Client: What stands out at this site?

Consultant: A glutamate on a target helix, which the starting antibody meets with both a tyrosine and an arginine from its light chain. The target is the COX assembly mitochondrial protein from Marchantiales.

Client: Here are the sequences, numbered sequentially along each chain rather than by an antibody scheme.

Target: MSSEQATGLDIDEDRKRRCRGKLFALEDCQRKYRKEPERGMMCKHLNHAAALCLISCVCPEAVESVQYHCSSRGNTSKRQQCQRAQARLQFCIEDQQKSS

Starting design: VH: QVQLVQSGGEVKKPGASVKVSCKASGYTFKKYGLSWVRQAPGQGLEWMGWIYPLLGNTNYEQKFQGRVTMTTDTSTGTAYMELRSLTSDDTAVYYCARDKLKPIVYNYPHALGVWGQGTTVTVSS VL: DIQLTQSPDSLAVSLGERATINCKSSQSLDYDILFGMSFAWYQQKPGQPPKLLIYWVSRRASGVPDRFSGSGSGTDFTLTISSLQAEDVAVYYCQQGSYYPTTFGGGTKVDIK

Here is the predicted structure of the unmutated complex.
């Protein structure tokens, strides 16, 4: 199964190839757990890893900002910075919808 | 510009099947997942299942597993939902609805951004 | 399955006043630091399909007026209409997509007092 078939995002083949291992791992998990709710529960971390890799291909700076600002617990200022980073990522993900 | 246009209403007898179509336009059909959602008279919304046309994979709500088949024809941009072994409890308006965003990785929908006009299916003896 | 319980079942609000709709889930919904929480609100007017208002808890869909806002976390979520307009008379539904199967609340009917 090609890596393009696992996502609806428009990602060039070179970038998508970097996520191939994570996509295959997710697919293997989903073949092993064919029925919900077990599939969602057992494959959750692999789904997160694959999604993060694909989003990093199209929104690398926004993902980096979330990872930086949301990696530690903190006061109100640090929570606000994380929230802004998350909003920026959400805007970037939506921007990727324009290409199709 | 994005539109989902469904087939007309139907009256069925118990035990029959119904197949509802949903013609999509204004976007790249294969790149967005589609859900089917029904609403019985005076009731709320009930998710039935989801299909991703690019891969052809489906995820059905357990209650409908074995009775429902969701398919697409990517050459015409049309989705289909067939519900078999109808009973009066299946009387409802059936909606197709497109995901707000392209799926990043797959299993089931999140938010439904575009809805068809609905197809009324009445099951009566 | 996750049950979403909306309150109130119906509510009447004077034009220009605030309307508040609550939705409570039967268990805490997962927060994904990368994607947020899969939680949405829909508006449905008589004879029409539902229309997406809010997704990712608080993100307004395109074309939705800024008098609509969403908030919440854990088990408790809120849709607020800051200044009710005549065209806002409808039934409102919440939806969670964090857990299979995706589920909807039972609806809240909003009318003008």
């Amino acid at each position: 199964m090609s890596s393009e078939q696992a996502t609806g995002l428009d990602i060039d083949e070179d970038r998508k190839r970097r996520c191939r291992g994570k996509l295959f791992a997710l697919e293997d998990c989903q073949r092993k757990y064919r029925k919900e709710p077990e599939r969602g529960m057992m494959c959750k971390h692999l789904n997160h890893a694959a999604a993060l890799c694909l989003i990093s291909c199209v929104c690398p700076e926004a993902v980096e900002s979330v990872q930086y600002h949301c990696s530690s617990r903190g006061n109100t200022s640090k929570r606000q910075q994380c929230q802004r980073a998350q909003a920026r990522l959400q805007f970037c993900i939506e921007d990727q919808q324009k290409s199709s | 510009q994005v539109q989902l246009v469904q087939s007309g209403g139907e009256v069925k007898k118990p035990g029959a099947s119904v197949k509802v179509s949903c013609k999509a336009s204004g976007y790249t059909f294969k790149k967005y997942g589609l859900s089917w959602v029904r609403q019985a008279p005076g009731q709320g919304l009930e998710w039935m299942g989801w299909i991703y046309p690019l891969l052809g994979n489906t995820n059905y709500e357990q209650k409908f597993q074995g009775r429902v088949t969701m398919t697409t024809d990517t050459s015409t941009g049309t989705a289909y939902m067939e519900l078999r072994s109808l009973t009066s409890d299946d009387t409802a308006v059936y909606y197709c609805a497109r995901d707000k965003l392209k799926p990043i990785v797959y299993n089931y929908p999140h938010a439904l951004g575009v809805w068809g006009q609905g197809t009324t299916v009445t099951v009566s003896s | 399955d996750i049950q979403l319980t909306q309150s109130p079942d119906s509510l009447a609000v004077s034009l220009g006043e605030r309307a508040t709709i609550n939705c409570k889930s039967s268990q805490s919904l997962d927060y994904d630091i990368l994607f947020g929480m899969s939680f949405a609100w829909y508006q449905q007017k008589p004879g029409q399909p539902p229309k997406l208002l809010i997704y990712w808890v608080s993100r307004r869909a395109s074309g939705v007026p800024d008098r609509f806002s969403g908030s919440g976390s854990g088990t408790d979520f809120t849709l607020t209409i800051s200044s009710l307009q005549a065209e806002d008379v409808a039934v409102y539904y919440c939806q969670q997509g964090s857990y299979y199967p995706t589920t909807f609340g039972g609806g809240t009917k909003v009318d003008i007092k």

Consultant: All structures and effects here come from comparing computed models, not from measurement.

Client: What's heavy Y32→S likely to do to binding?

Consultant: Likely diminish it greatly. Either side chain at this CDR-H1 position only grazes target Q97, yet the antibody shifts. Heavy K102 leaves target G8 and Q97, and heavy P103 loses its backbone hydrogen bond with target G8. The ring may prop up CDR-H3.

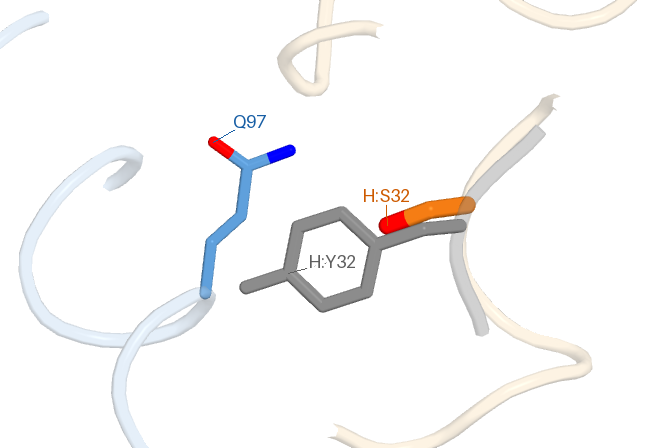
Heavy Y32→S near target Q97, with the old binder laid onto the new pose, the old side chain gray, the new one orange and target residues blue. These views use one predicted model apiece and draw its polar contacts as dashes; some don't hold up in repeat predictions, and the text doesn't count them.

Client: Would light Y55→M bind better or worse than the current lead?

Consultant: Neither; the prediction is about the same. The framework tyrosine lies against target E94 and hydrogen-bonds to it, while methionine hardly reaches it. Heavy Y106 gains contact with target R39, which may compensate. We keep the tyrosine.

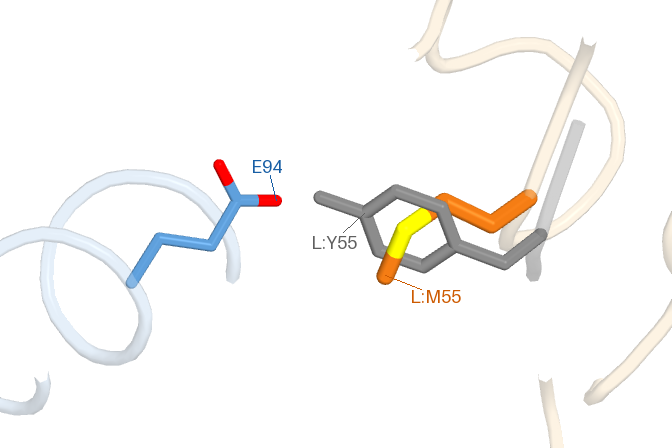
Light Y55→M beside target E94.

Client: How does light Y31→N affect recognition?

Consultant: Predicted recognition improves, and this becomes the current lead. The CDR-L1 tyrosine rests on target Q86 and hydrogen-bonds to it, whereas asparagine makes no lasting contact. That loss doesn't explain the gain; perhaps a smaller residue lets the loop settle.

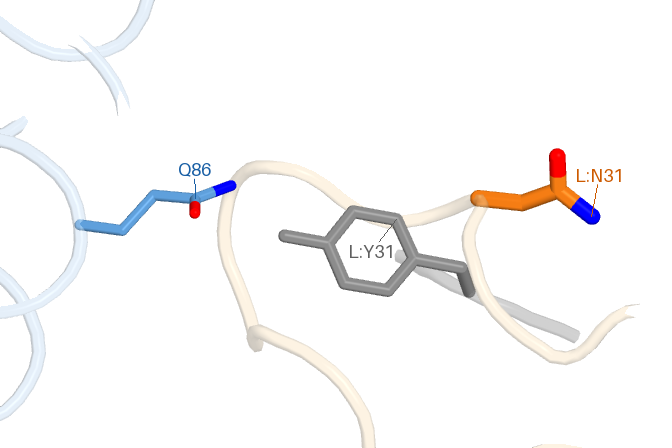
Light Y31→N beside target Q86.

Client: Following light L34→R, how does the binder compare?

Consultant: It is expected to bind comparably, so leucine stays. In CDR-L1, leucine sits against target H48 and L52. Arginine reaches target V66 instead, and light F35 takes up target L52, possibly covering for the lost hydrophobic contact.

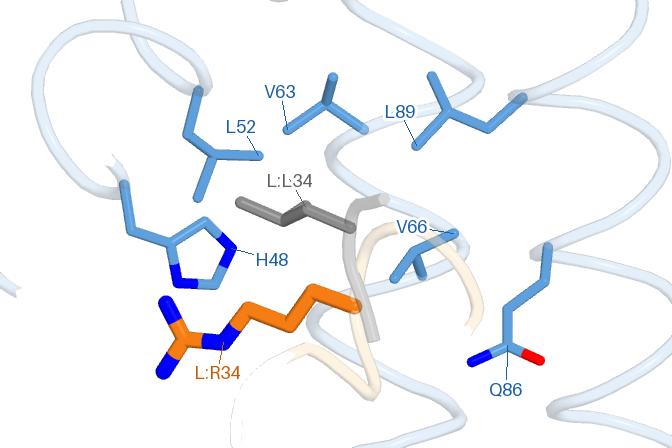
Light L34→R among target H48, L52 and V66.

Client: Does heavy I104→S cost us anything?

Consultant: Yes, a great deal of predicted binding. This CDR-H3 isoleucine nestles against target L9, A51 and I55, with a backbone hydrogen bond to target T7. Serine instead hydrogen-bonds to the backbone of target A6. The antibody shifts and loses other contacts, including light W56 on target I93. Serine is probably too small and polar for this hydrophobic patch.

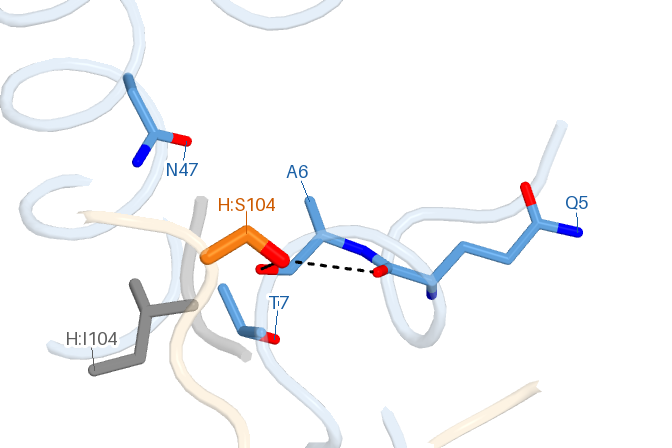
Heavy I104→S near target A6 and T7, with the old binder laid onto the new pose.

Client: What's heavy Y106→R likely to do?

Consultant: Likely enhance binding, so it joins the current lead. The CDR-H3 tyrosine touches target Q30 and R39 and hydrogen-bonds to target E36; arginine merely brushes target N47. Some other contacts lapse, including the heavy I104 bond to target T7, but light N31 and the backbone of light D32 gain hydrogen bonds to target Q86. The benefit may therefore be indirect.

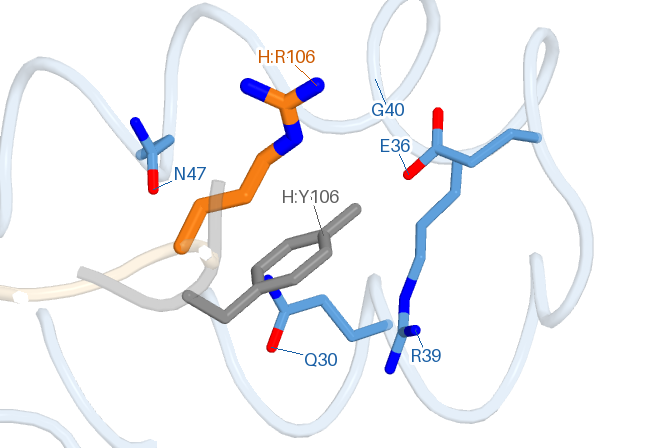
Heavy Y106→R among target Q30, E36, R39 and N47.

Client: Would heavy N107→K bind better or worse?

Consultant: About the same in the model. Neither residue at this CDR-H3 position holds on to the target, so the added charge presumably finds no partner. Asparagine stays.

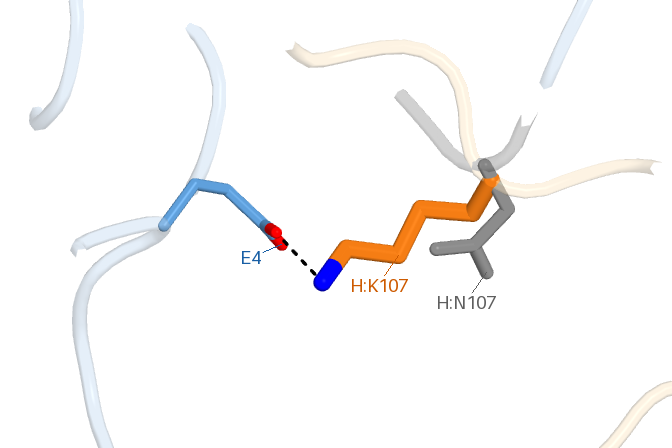
Heavy N107→K near target E4.

Client: Could you help me understand heavy Y108→E?

Consultant: Predicted recognition suffers. Neither the current lead's CDR-H3 tyrosine nor the glutamate keeps a target contact. Light F35 and W56 gain some packing, but light D30 loses its salt bridge to target K44, and the new bonds to target Q86 go. A negative charge near target E36 may be unwelcome.

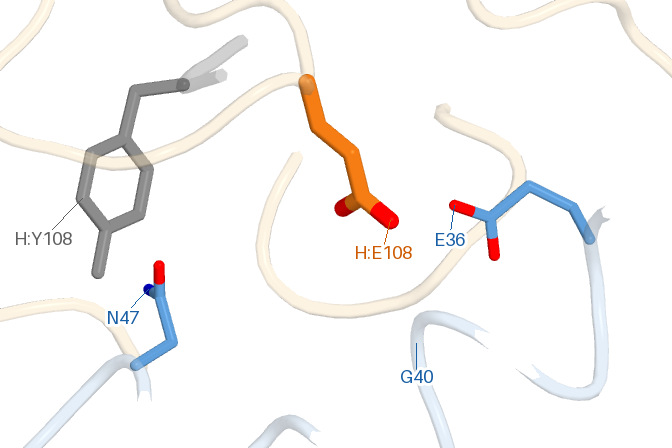
Heavy Y108→E near target E36, G40 and N47.

Client: Following heavy I104→S on this newer lead, how does binding compare?

Consultant: It is again predicted to be far worse. Isoleucine here contacts target L9, L54 and I55, while serine only skims target A6 and T7. Heavy Y52 gains target Q5 and light F35 a backbone hydrogen bond to target Q90, but these apparently cannot replace the hydrophobic anchor.

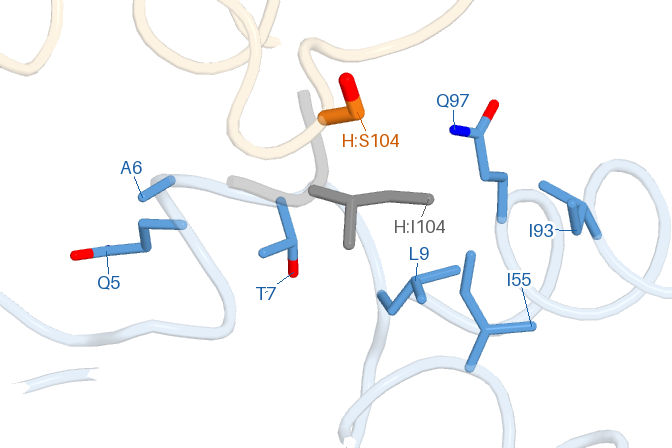
Heavy I104→S among target A6, T7, L9 and I55.

Client: Does light F39→L cost us anything?

Consultant: No, it gains predicted binding and is carried forward. Neither side chain engages the target, so the smaller one may act by reshaping CDR-L1. Light F35 gains a backbone hydrogen bond to target Q90 and settles against target I93. In exchange, heavy L101 leaves target Q97, light D30 leaves target K44, and light N31 loses its bond to target Q86.

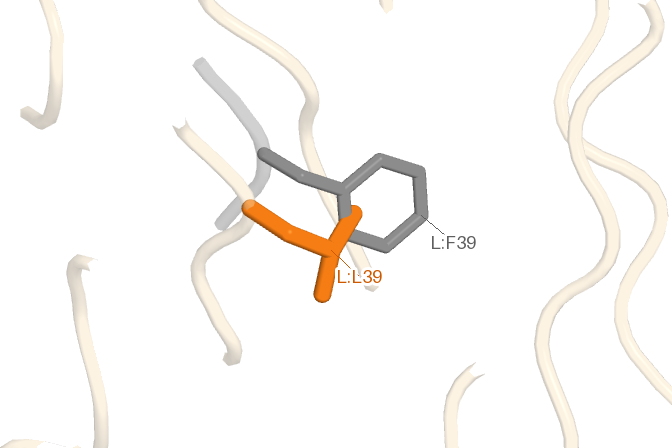
Light F39→L, with no target residue close enough to draw.

Client: What's light D32→E likely to do?

Consultant: Likely diminish binding. The CDR-L1 aspartate lightly touches target H48 and Q86, and glutamate loses even that. Heavy L55 moves from target Q5 to A6, and heavy L101 regains target Q97. The charge is unchanged, so the extra length may suit the loop poorly.

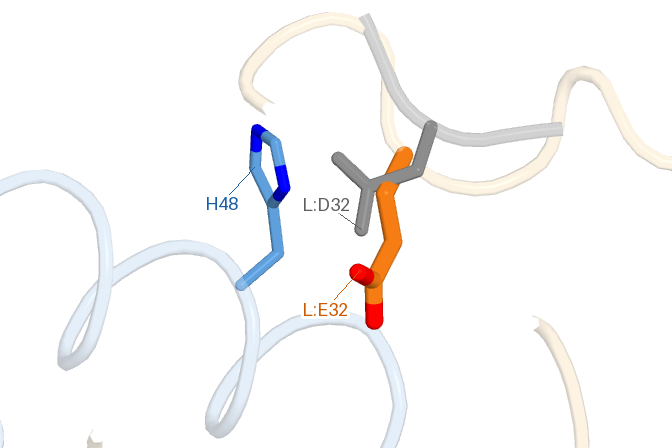
Light D32→E near target H48.

Client: Would heavy T28→Q bind better or worse?

Consultant: Neither, by the prediction. Both polar residues at this CDR-H1 position just brush S100, the target's last residue, so a longer reach seems to add nothing. Threonine stays.

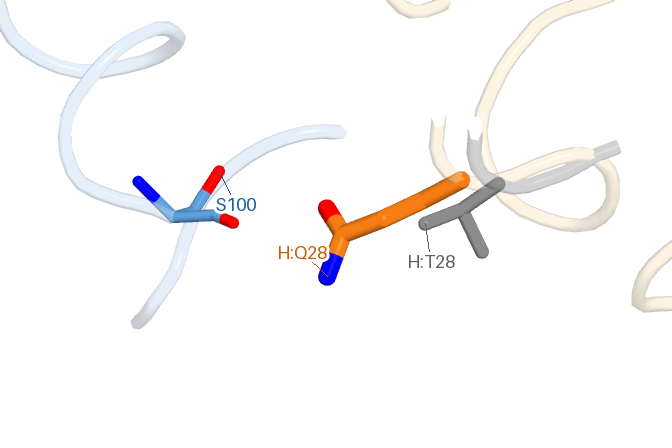
Heavy T28→Q beside target S100.

Client: What does heavy Y27→L do to recognition?

Consultant: Modelled recognition looks essentially the same. Neither the CDR-H1 ring nor the leucine has a stable target contact, and the current lead stands.

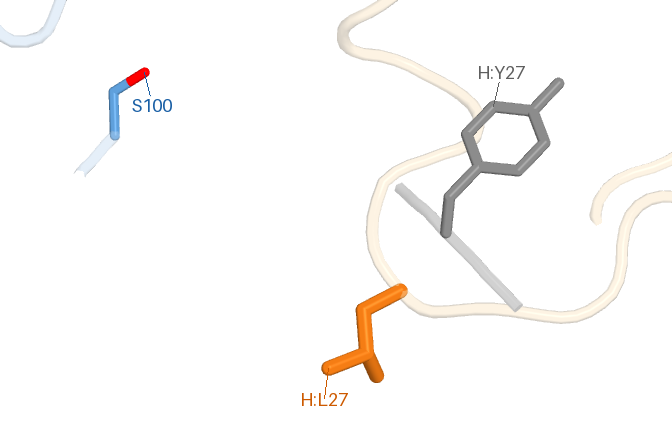
Heavy Y27→L near target S100.

Client: Following heavy Y52→F, how does the binder compare?

Consultant: It is predicted to bind comparably. The CDR-H2 tyrosine lies on target A6; phenylalanine only grazes target T7, and heavy V105 loses its backbone hydrogen bond with target A6. The hydroxyl seems dispensable, but removing it brings no gain, so it stays.

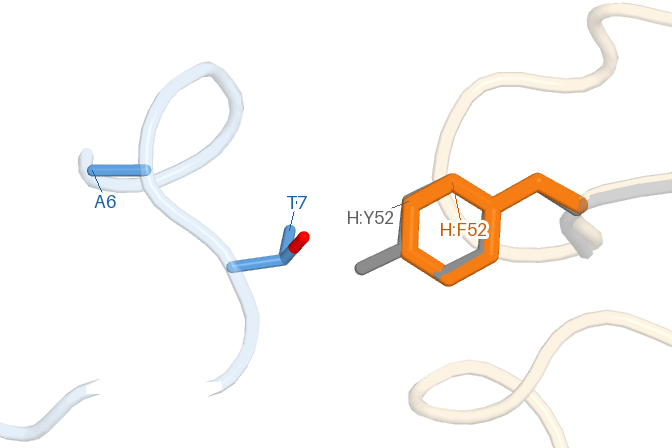
Heavy Y52→F beside target A6 and T7.

Client: Does heavy Y27→D cost us anything?

Consultant: No cost; computed binding holds, and tyrosine remains. Aspartate, like leucine, stays clear of the target, which suggests the interface is indifferent to this side chain.

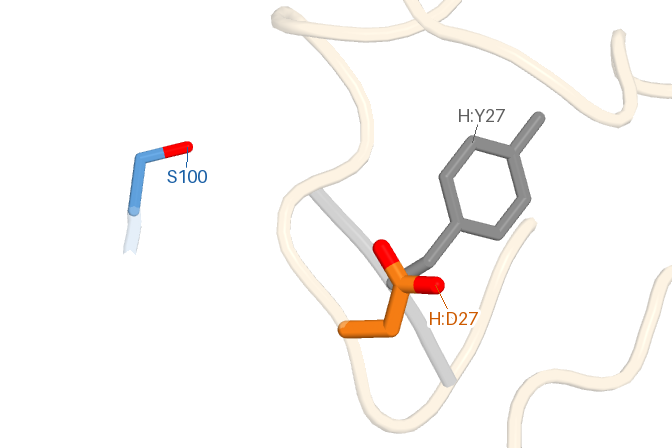
Heavy Y27→D near target S100.

Client: What's light M37→Q likely to do?

Consultant: Likely nothing. The CDR-L1 methionine has only a glancing contact with target Q83. The more polar glutamine loses it, and light F35 lets go of target I93, without a clear penalty. We keep methionine.

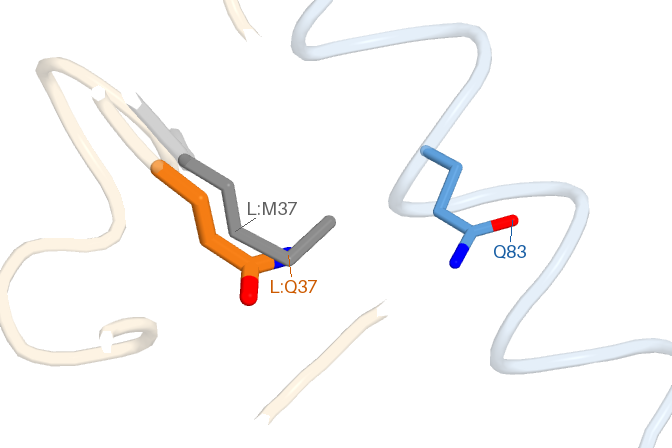
Light M37→Q near target Q83.

Client: Would heavy K31→D bind better or worse?

Consultant: About the same is expected, so lysine stays. This CDR-H1 residue forms a salt bridge with target D10 in the starting design but not in the current lead, which may be why reversing its charge is tolerated. Aspartate finds no partner either, though heavy L55 picks up target A6.

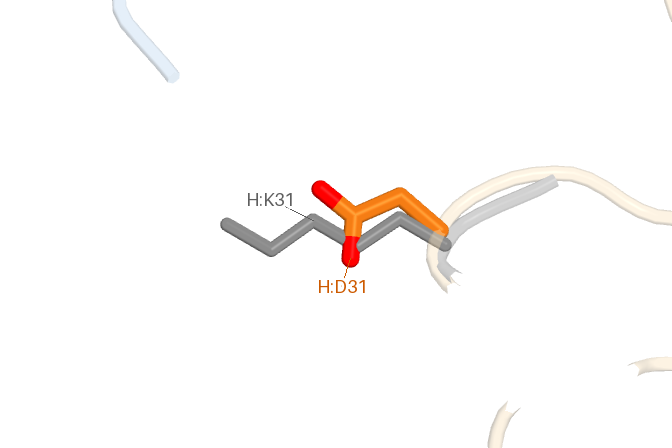
Heavy K31→D, with no target residue close enough to draw.

Client: Which design comes out best?

Consultant: The one carrying light Y31→N + heavy Y106→R + light F39→L. It is predicted to bind far better than the start, with a confidently modelled interface.

Final design: VH: QVQLVQSGGEVKKPGASVKVSCKASGYTFKKYGLSWVRQAPGQGLEWMGWIYPLLGNTNYEQKFQGRVTMTTDTSTGTAYMELRSLTSDDTAVYYCARDKLKPIVRNYPHALGVWGQGTTVTVSS VL: DIQLTQSPDSLAVSLGERATINCKSSQSLDNDILFGMSLAWYQQKPGQPPKLLIYWVSRRASGVPDRFSGSGSGTDFTLTISSLQAEDVAVYYCQQGSYYPTTFGGGTKVDIK

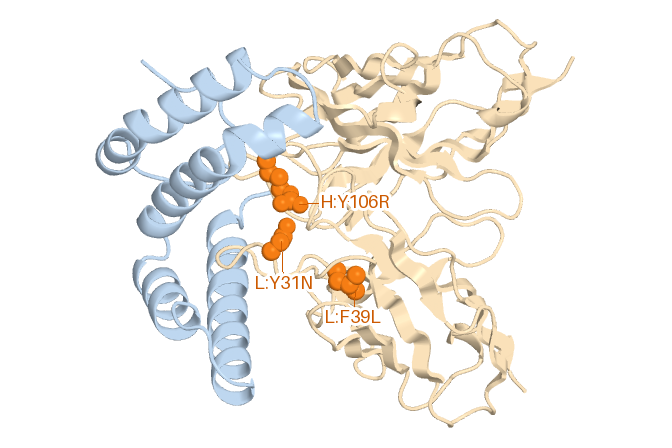
The whole final complex, with the target pale blue, the binder pale orange and side chains that differ from the start as orange spheres.

Client: So what does this target want from a binder?

Consultant: The predictions favor a sizeable hydrophobic side chain at heavy I104, against target L9 and I55. Around it, heavy K102, P103 and V105 hydrogen-bond through their backbones to target Q97, G8 and A6, and the ring of heavy Y32 seems to support them.

Hydrophobic light I33, L34 and F35 cover the target's helices, including C70, L52 and I93. Light R59 supplies a positive charge for target E94, though no step tests it, and the hydrogen bond from light Y55 appears replaceable.

The models also prefer asparagine at light 31, arginine at heavy 106 and leucine at light 39, each replacing an aromatic ring and probably acting indirectly. They disfavor serine at heavy 32 or 104 most strongly, and also glutamate at heavy 108 or light 32.